A helical surface that mixes aromatic and aliphatic side chains with lysines and histidines poses a double problem: a binder must shield the nonpolar groups from water while accommodating the charged and polar ones beside them. Such a surface is presented by the YCII-related domain-containing protein of Candidatus Roizmanbacteria, approached here with a helical minibinder of 74 residues. All structures and effects described are computed by prediction rather than measured, and real binding may differ.

The target sequence is: MKYFVITYIHADIVGWKKYLPTHVFYLHKLSENGTLVISGPFISTPHKSAMFILLTDSQEKAIKLIKKDPLMIHGLVSEYTIAEWNPIFGAFELKKNK

The starting binder is: SIEDPIPILLEMKAYPDYEKIFEKMSIEMQRYVIEILEEIPEKAPESKKEYIDLAKKLLARFEKILAEAEAAAQ

In silico complex, binder last:
Amino acid sequence: MKYFVITYIHADIVGWKKYLPTHVFYLHKLSENGTLVISGPFISTPHKSAMFILLTDSQEKAIKLIKKDPLMIHGLVSEYTIAEWNPIFGAFELKKNK
Amino acid sequence: SIEDPIPILLEMKAYPDYEKIFEKMSIEMQRYVIEILEEIPEKAPESKKEYIDLAKKLLARFEKILAEAEAAAQ
């Protein structure tokens, strides 16, 4: 299992707000099976944006999961990034906070 | 850019446990979901009656869940 950090940017604020509940439904399902590690918006940024971390087998699997996100399906993610993340140091204790 | 709330209803309903998911949402998000679903009986044409009826059924359930959550938060 590997960690993937994803960021979204939302240019269409009205559309983003409208579909936000369906996105929350999707994230909740990913959280139930341990795939979603953490999620939250960036604060005080020039654009509406958020970050979340997925725990899955591969980057291909992570990309398949974000393609099923309602925000992605409805074209409400104007830009995204994905990177594999190796947590080395800090207070974040892997898998213990399930 | 989003004018029709029916797709939102259908996407939420596609989860078999959508009521449990709704119950775990924050009170603020629960209120917002109800606002979106209320647009369906208000805006949808009569040709979409099956979705109007479905939205009304979900609203009855979701409003009860919200009322219980608001009572517990007091």
């Amino acid at each position: 299992m590997k960690y993937f950090v994803i960021t979204y940017i939302h240019a269409d604020i009205v559309g983003w707000k409208k579909y936000l509940p369906t996105h929350v439904f999707y994230l909740h399902k990913l959280s139930e099976n341990g795939t979603l590690v953490i999620s939250g918006p960036f604060i005080s940024t020039p654009h509406k944006s958020a970050m979340f971390i997925l725990l899955t087998d591969s980057q291909e699997k992570a990309i398949k999961l974000i393609k099923k996100d309602p925000l992605m399906i409805h074209g409400l993610v104007s830009e995204y990034t994905i990177a594999e993340w190796n947590p080395i140091f800090g207070a974040f204790e892997l898998k213990k906070n399930k | 850019s989003i004018e029709d709330p029916i797709p939102i209803l259908l996407e939420m309903k596609a989860y078999p446990d959508y009521e449990k998911i709704f119950e775990k949402m924050s009170i603020e998000m629960q209120r917002y979901v109800i606002e979106i679903l209320e647009e369906i009986p208000e805006k949808a044409p009569e040709s979409k009656k099956e979705y109007i009826d479905l939205a009304k059924k979900l609203l009855a359930r979701f409003e009860k869940i919200l009322a219980e959550a608001e009572a517990a938060a007091q």

Each step makes a pair of substitutions in the working design, the best obtained up to that point.

Carrying D4S and Y18N, the binder is predicted to interact with the target more strongly than the starting design does. In the binder's first helix, D4 has no stable partner, whereas serine just reaches target K18. In its second helix, Y18 only grazes target F25, while the smaller asparagine settles against the ring. Binder M12 also gains contact with target P21. A closer fit may explain the gain, though neither substitution can be credited alone. Both enter the working design.

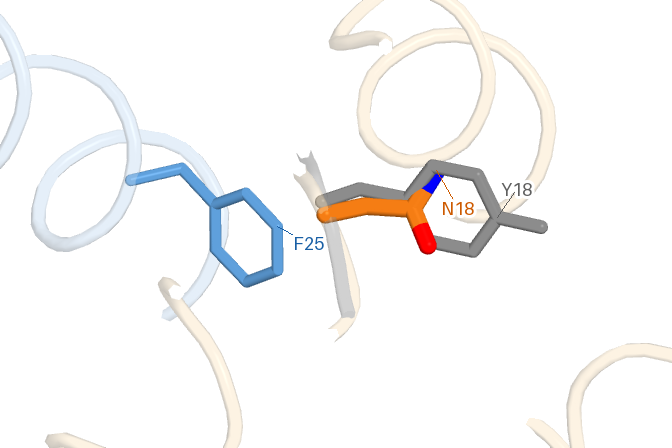
Y18N beside target F25, with the old side chain in gray, the new one in orange and target residues in blue. Throughout, dashed lines are the polar contacts of just the one model drawn; the text counts only contacts that most of the models share.

Y15F with I21K merits attention because it greatly impairs predicted binding. Binder Y15, in a loop, lies against target F25 and K29, and I21, in the second helix, meets both of these and H28. The variant cannot be placed reliably, so its contacts are unknown. A positive charge near target K29 is a plausible liability, although the lost tyrosine hydroxyl may also matter. The pair is discarded.

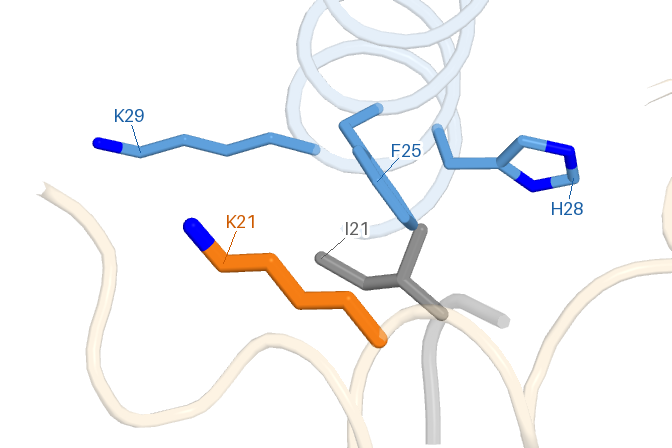
I21K with target F25, H28 and K29.

I8T with M25F appears, in the prediction, highly detrimental to binding. I8 of the binder's first helix rests on target K18, Y19 and T22, while the binder's loop residue M25 covers target V24 and F25. No dependable arrangement emerges for the variant. Threonine offers less nonpolar surface, and a rigid ring may fit poorly where methionine can bend. Neither is retained.

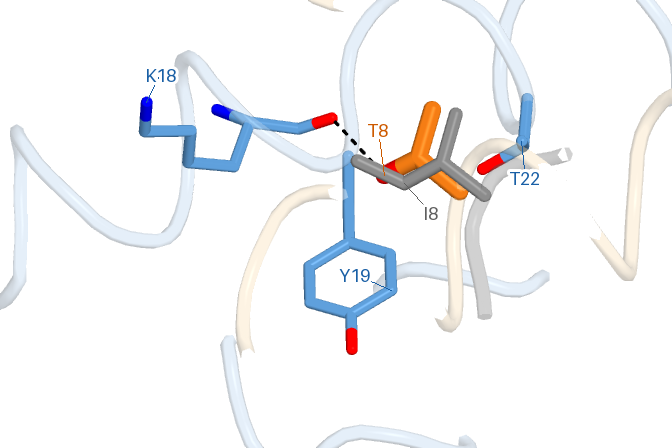
I8T with target K18, Y19 and T22.

For D17E with I36V, the conclusion is that predicted binding deteriorates sharply. Binder D17, in a loop, forms a salt bridge with target K29 while lying near the like charge of target E32; I36, in the third helix, touches target P21. The variant's position is uncertain, and contacts cannot explain why such conservative changes cost so much. The working design stands.

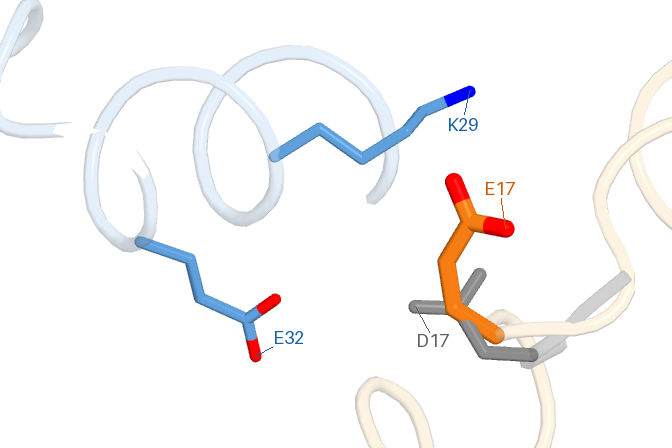
D17E with target K29 and E32.

The next step pairs I8T with I36V; relative to the working design, expected binding falls steeply. Binder T8 hydrogen-bonds to the backbone of target K18 and meets P21 and T22, but gives up the isoleucine's packing against K18 and Y19. Binder V36 still touches target P21, which binder M12 now loses. The hydrogen bond apparently does not repay the lost nonpolar surface, and the pair is rejected.

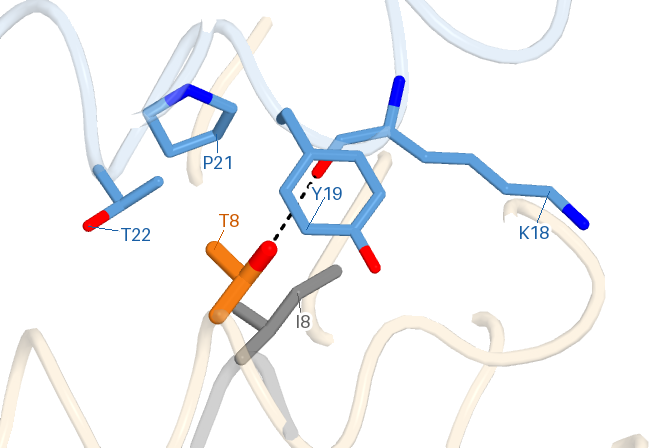
I8T with target K18, Y19, P21 and T22.

With M12V and N18W, the binder forms a much weaker modelled interaction. M12, in the binder's first helix, spans target P21 and F25, but valine reaches only F25. Tryptophan at binder position 18 merely brushes that ring, as the original tyrosine did, and binder I21 loses target K29. Position 12 may need reach and position 18 compactness. Neither change is kept.

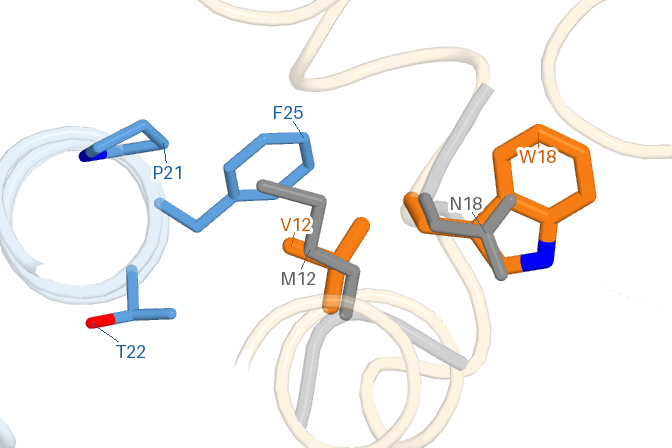
M12V and N18W with target P21, T22 and F25.

E11D with D17N is of interest because it impairs predicted binding. In the binder's first helix, E11 contacts target T22 and hydrogen-bonds to H74; the shorter aspartate here keeps only T22. Neutral asparagine at binder position 17 forfeits the salt bridge to target K29 and finds no lasting replacement. Either polar loss could be responsible, and the pair is set aside.

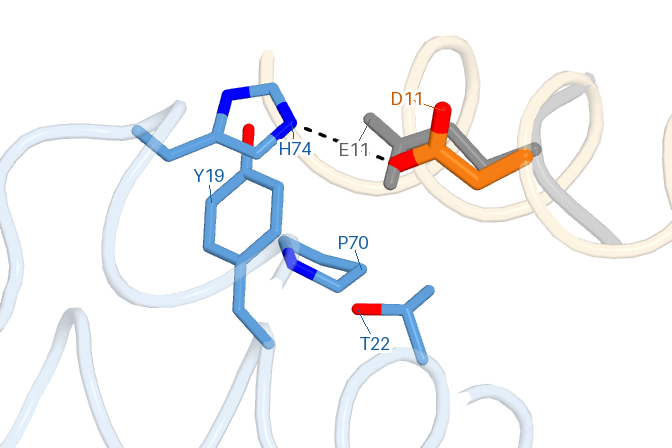
E11D with target Y19, T22, P70 and H74.

M12F with Y15V appears unfavorable to computed binding. Binder F12 retains target P21 and F25 and adds T22, but V15 holds only F25, lacking tyrosine's reach to K29. The salt bridge from binder D17 to target K29 also disappears, suggesting that the tyrosine helps organize this corner of the interface. The working design is unchanged.

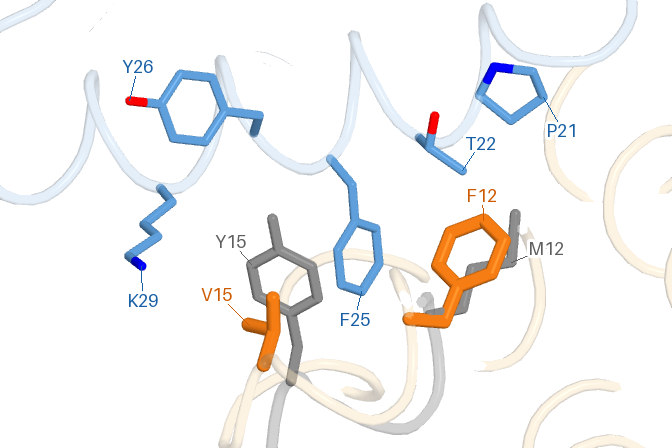
M12F and Y15V with target P21, T22, F25, Y26 and K29.

The result for M29V with I36V, both in the binder's third helix, is that predicted binding deteriorates. Binder M29 lies across target L20 and P21, whereas valine meets V24 instead. Binder V36 keeps target P21, and binder Y32 picks up L20. The shorter side chains probably cover this nonpolar patch less well, and neither is adopted.

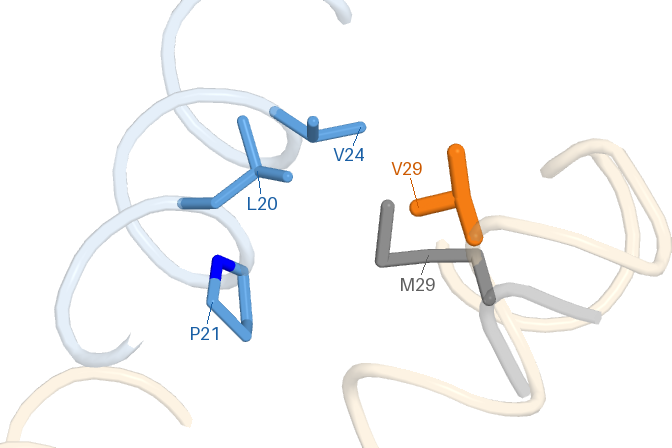
M29V with target L20, P21 and V24.

For Y15I with N18Y, expected binding drops far below that of the working design. The binder loses the tyrosine spanning target F25 and K29 and regains, at position 18, one that originally only grazed F25. No trustworthy complex is obtained, so the cause is uncertain, although every replacement of binder Y15 has accompanied a decline. The pair is dropped.

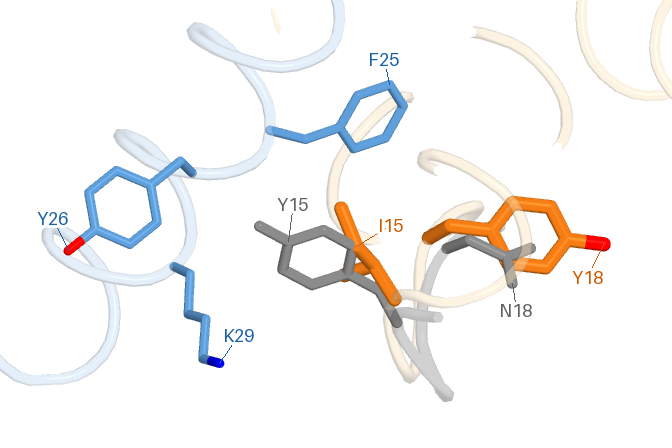
Y15I and N18Y with target F25, Y26 and K29.

Bearing E11A and I21F, the binder is predicted to hold the target far more weakly. Alanine cannot supply the hydrogen bond from binder E11 to target H74, and phenylalanine may crowd the space that binder I21 fills beside target F25, H28 and K29. Both explanations are tentative because the variant has no well-defined placement. Neither substitution goes forward.

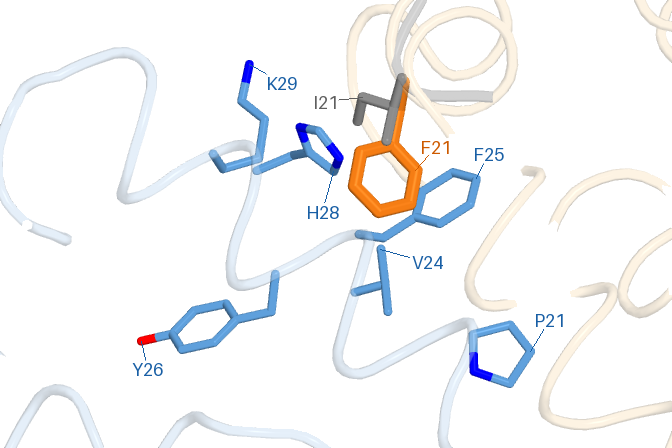
I21F, overlaid on the earlier design's pose, with target P21, V24, F25, Y26, H28 and K29.

M12N with E39P deserves comment because it severely impairs modelled binding. Binder N12 abandons methionine's contacts with target P21 and F25 and only skims T22. Binder position 39 has no stable partner before or after, but proline may disturb the third helix. The binder shifts, bringing its P5 and L9 onto target P21 while losing the hydrogen bond to target H74 and the salt bridge to target K29. The pair is rejected.

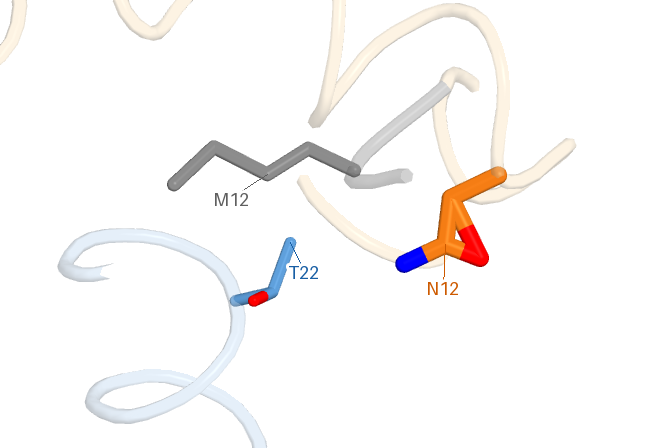
M12N with target T22, the old binder overlaid on the new pose.

F22Y with E39Q appears strongly detrimental to predicted binding. F22, in the binder's second helix, makes only glancing contact with target F25, and binder E39 has no consistent partner. The variant cannot be positioned with confidence, and these sparse contacts do not explain the decline. The working design remains as it was.

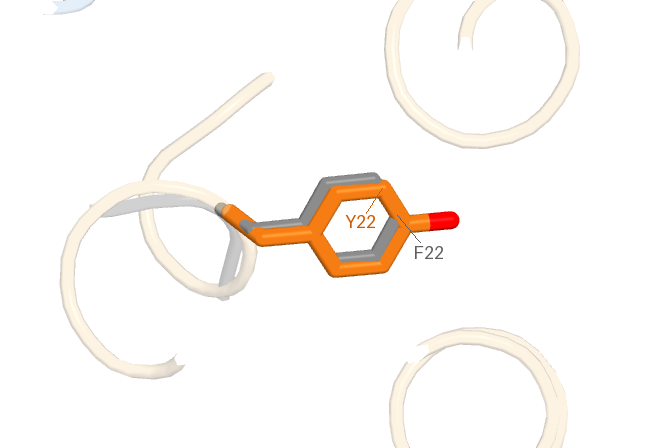
F22Y, overlaid on the earlier design's pose, with no target residue close enough to be drawn.

The finding for E11D with I21L is that predicted binding improves. Binder D11 now keeps both target T22 and the hydrogen bond to H74, and binder L21 preserves the contacts with target F25, H28 and K29. Nearby, binder M12 gains target T22, F22 closes onto target F25 and M25 reaches target P21, although binder I36 leaves that proline. Leucine's different branching may let the surfaces settle together. Aspartate is evidently tolerated at position 11, which casts suspicion on D17N in the earlier pairing. Both substitutions join the working design.

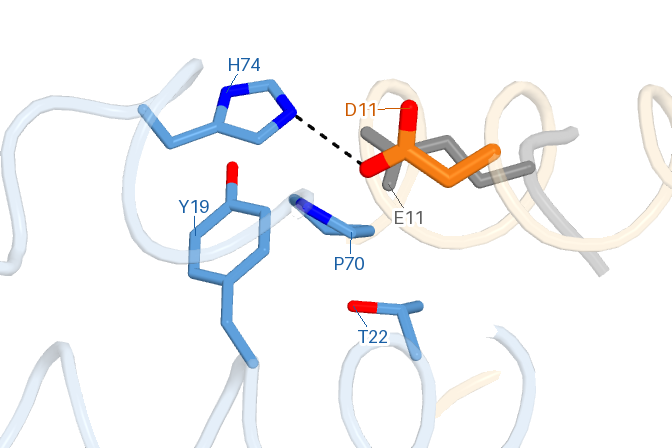
E11D with target Y19, T22, P70 and H74.

For P5D with F22Y, expected binding improves relative to the working design. P5, in the binder's first helix, has no stable contact, whereas aspartate forms a salt bridge with target K18. The binder's S1 backbone and S4 also hydrogen-bond to that lysine, and Y22 stays against target F25 as phenylalanine did. The polar network is the likelier source of the gain, though it is not isolated. The earlier decline with F22Y may therefore reflect E39Q or the different background. Both changes are carried forward.

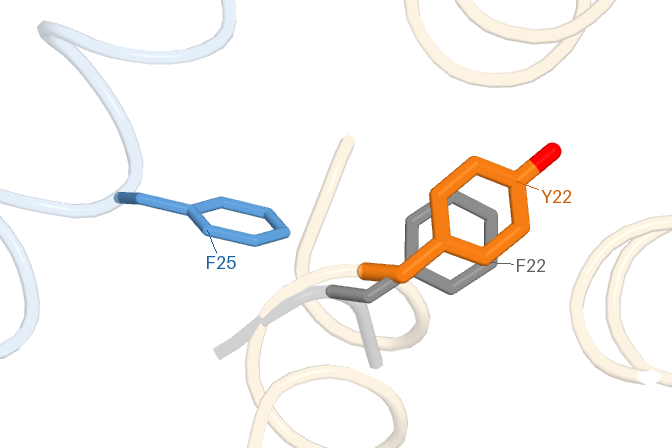
F22Y beside target F25.

Carrying D17Y and Y32W, the binder forms a far weaker predicted interaction than the working design. Tyrosine at binder position 17 cannot form the salt bridge to target K29, and tryptophan may be too large to replace Y32, which lies in the binder's third helix against target K17, K18 and P21. With no reliable structure for the variant, both reasons remain conjectures. The pair is discarded.

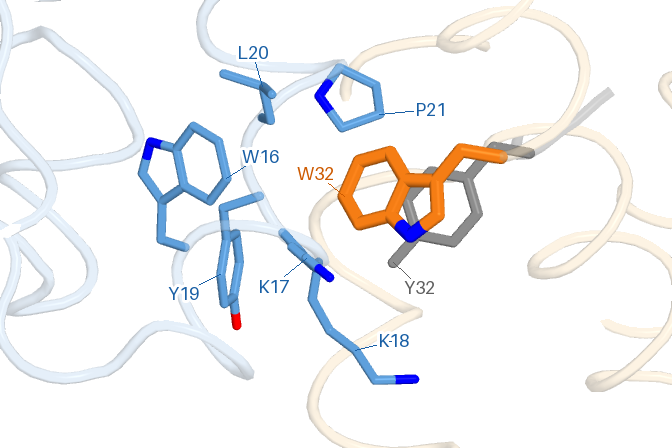
Y32W with target W16, K17, K18, Y19, L20 and P21.

The best design overall carries D4S, P5D, E11D, Y18N, I21L and F22Y. Its interface is modelled with confidence, and its predicted binding is far better than that of the start.

Its sequence is: SIESDIPILLDMKAYPDNEKLYEKMSIEMQRYVIEILEEIPEKAPESKKEYIDLAKKLLARFEKILAEAEAAAQ

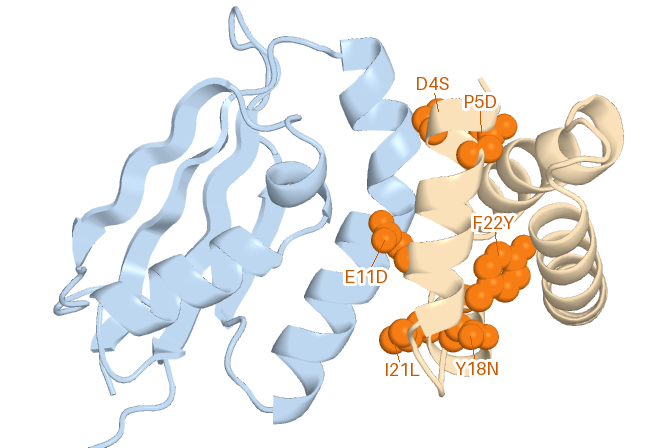
The final complex, with the target in pale blue, the binder in pale orange and side chains that differ from the start as orange spheres.

Taken together, the predictions favor close nonpolar coverage of the target helix around P21 and F25. On the binder this means isoleucine at 8, long flexible methionines at 12, 25 and 29, leucine at 21 and tyrosines at 15 and 32, with a compact asparagine at 18 and an aromatic ring at 22 beside target F25.

Around this core, the predictions favor acidic binder residues: D17 for target K29, a carboxylate at 11 for target H74, and D5 for target K18, supported by S4. In the final model, binder E39 also pairs with target K18, and binder K24 with target E32. Because substitutions were always paired, the cautions are provisional: the predictions disfavor shortening binder residues 8, 12, 15, 29 or 36, placing large rings at 18, lysine or phenylalanine at 21, or tryptophan at 32, and replacing D17 or E39.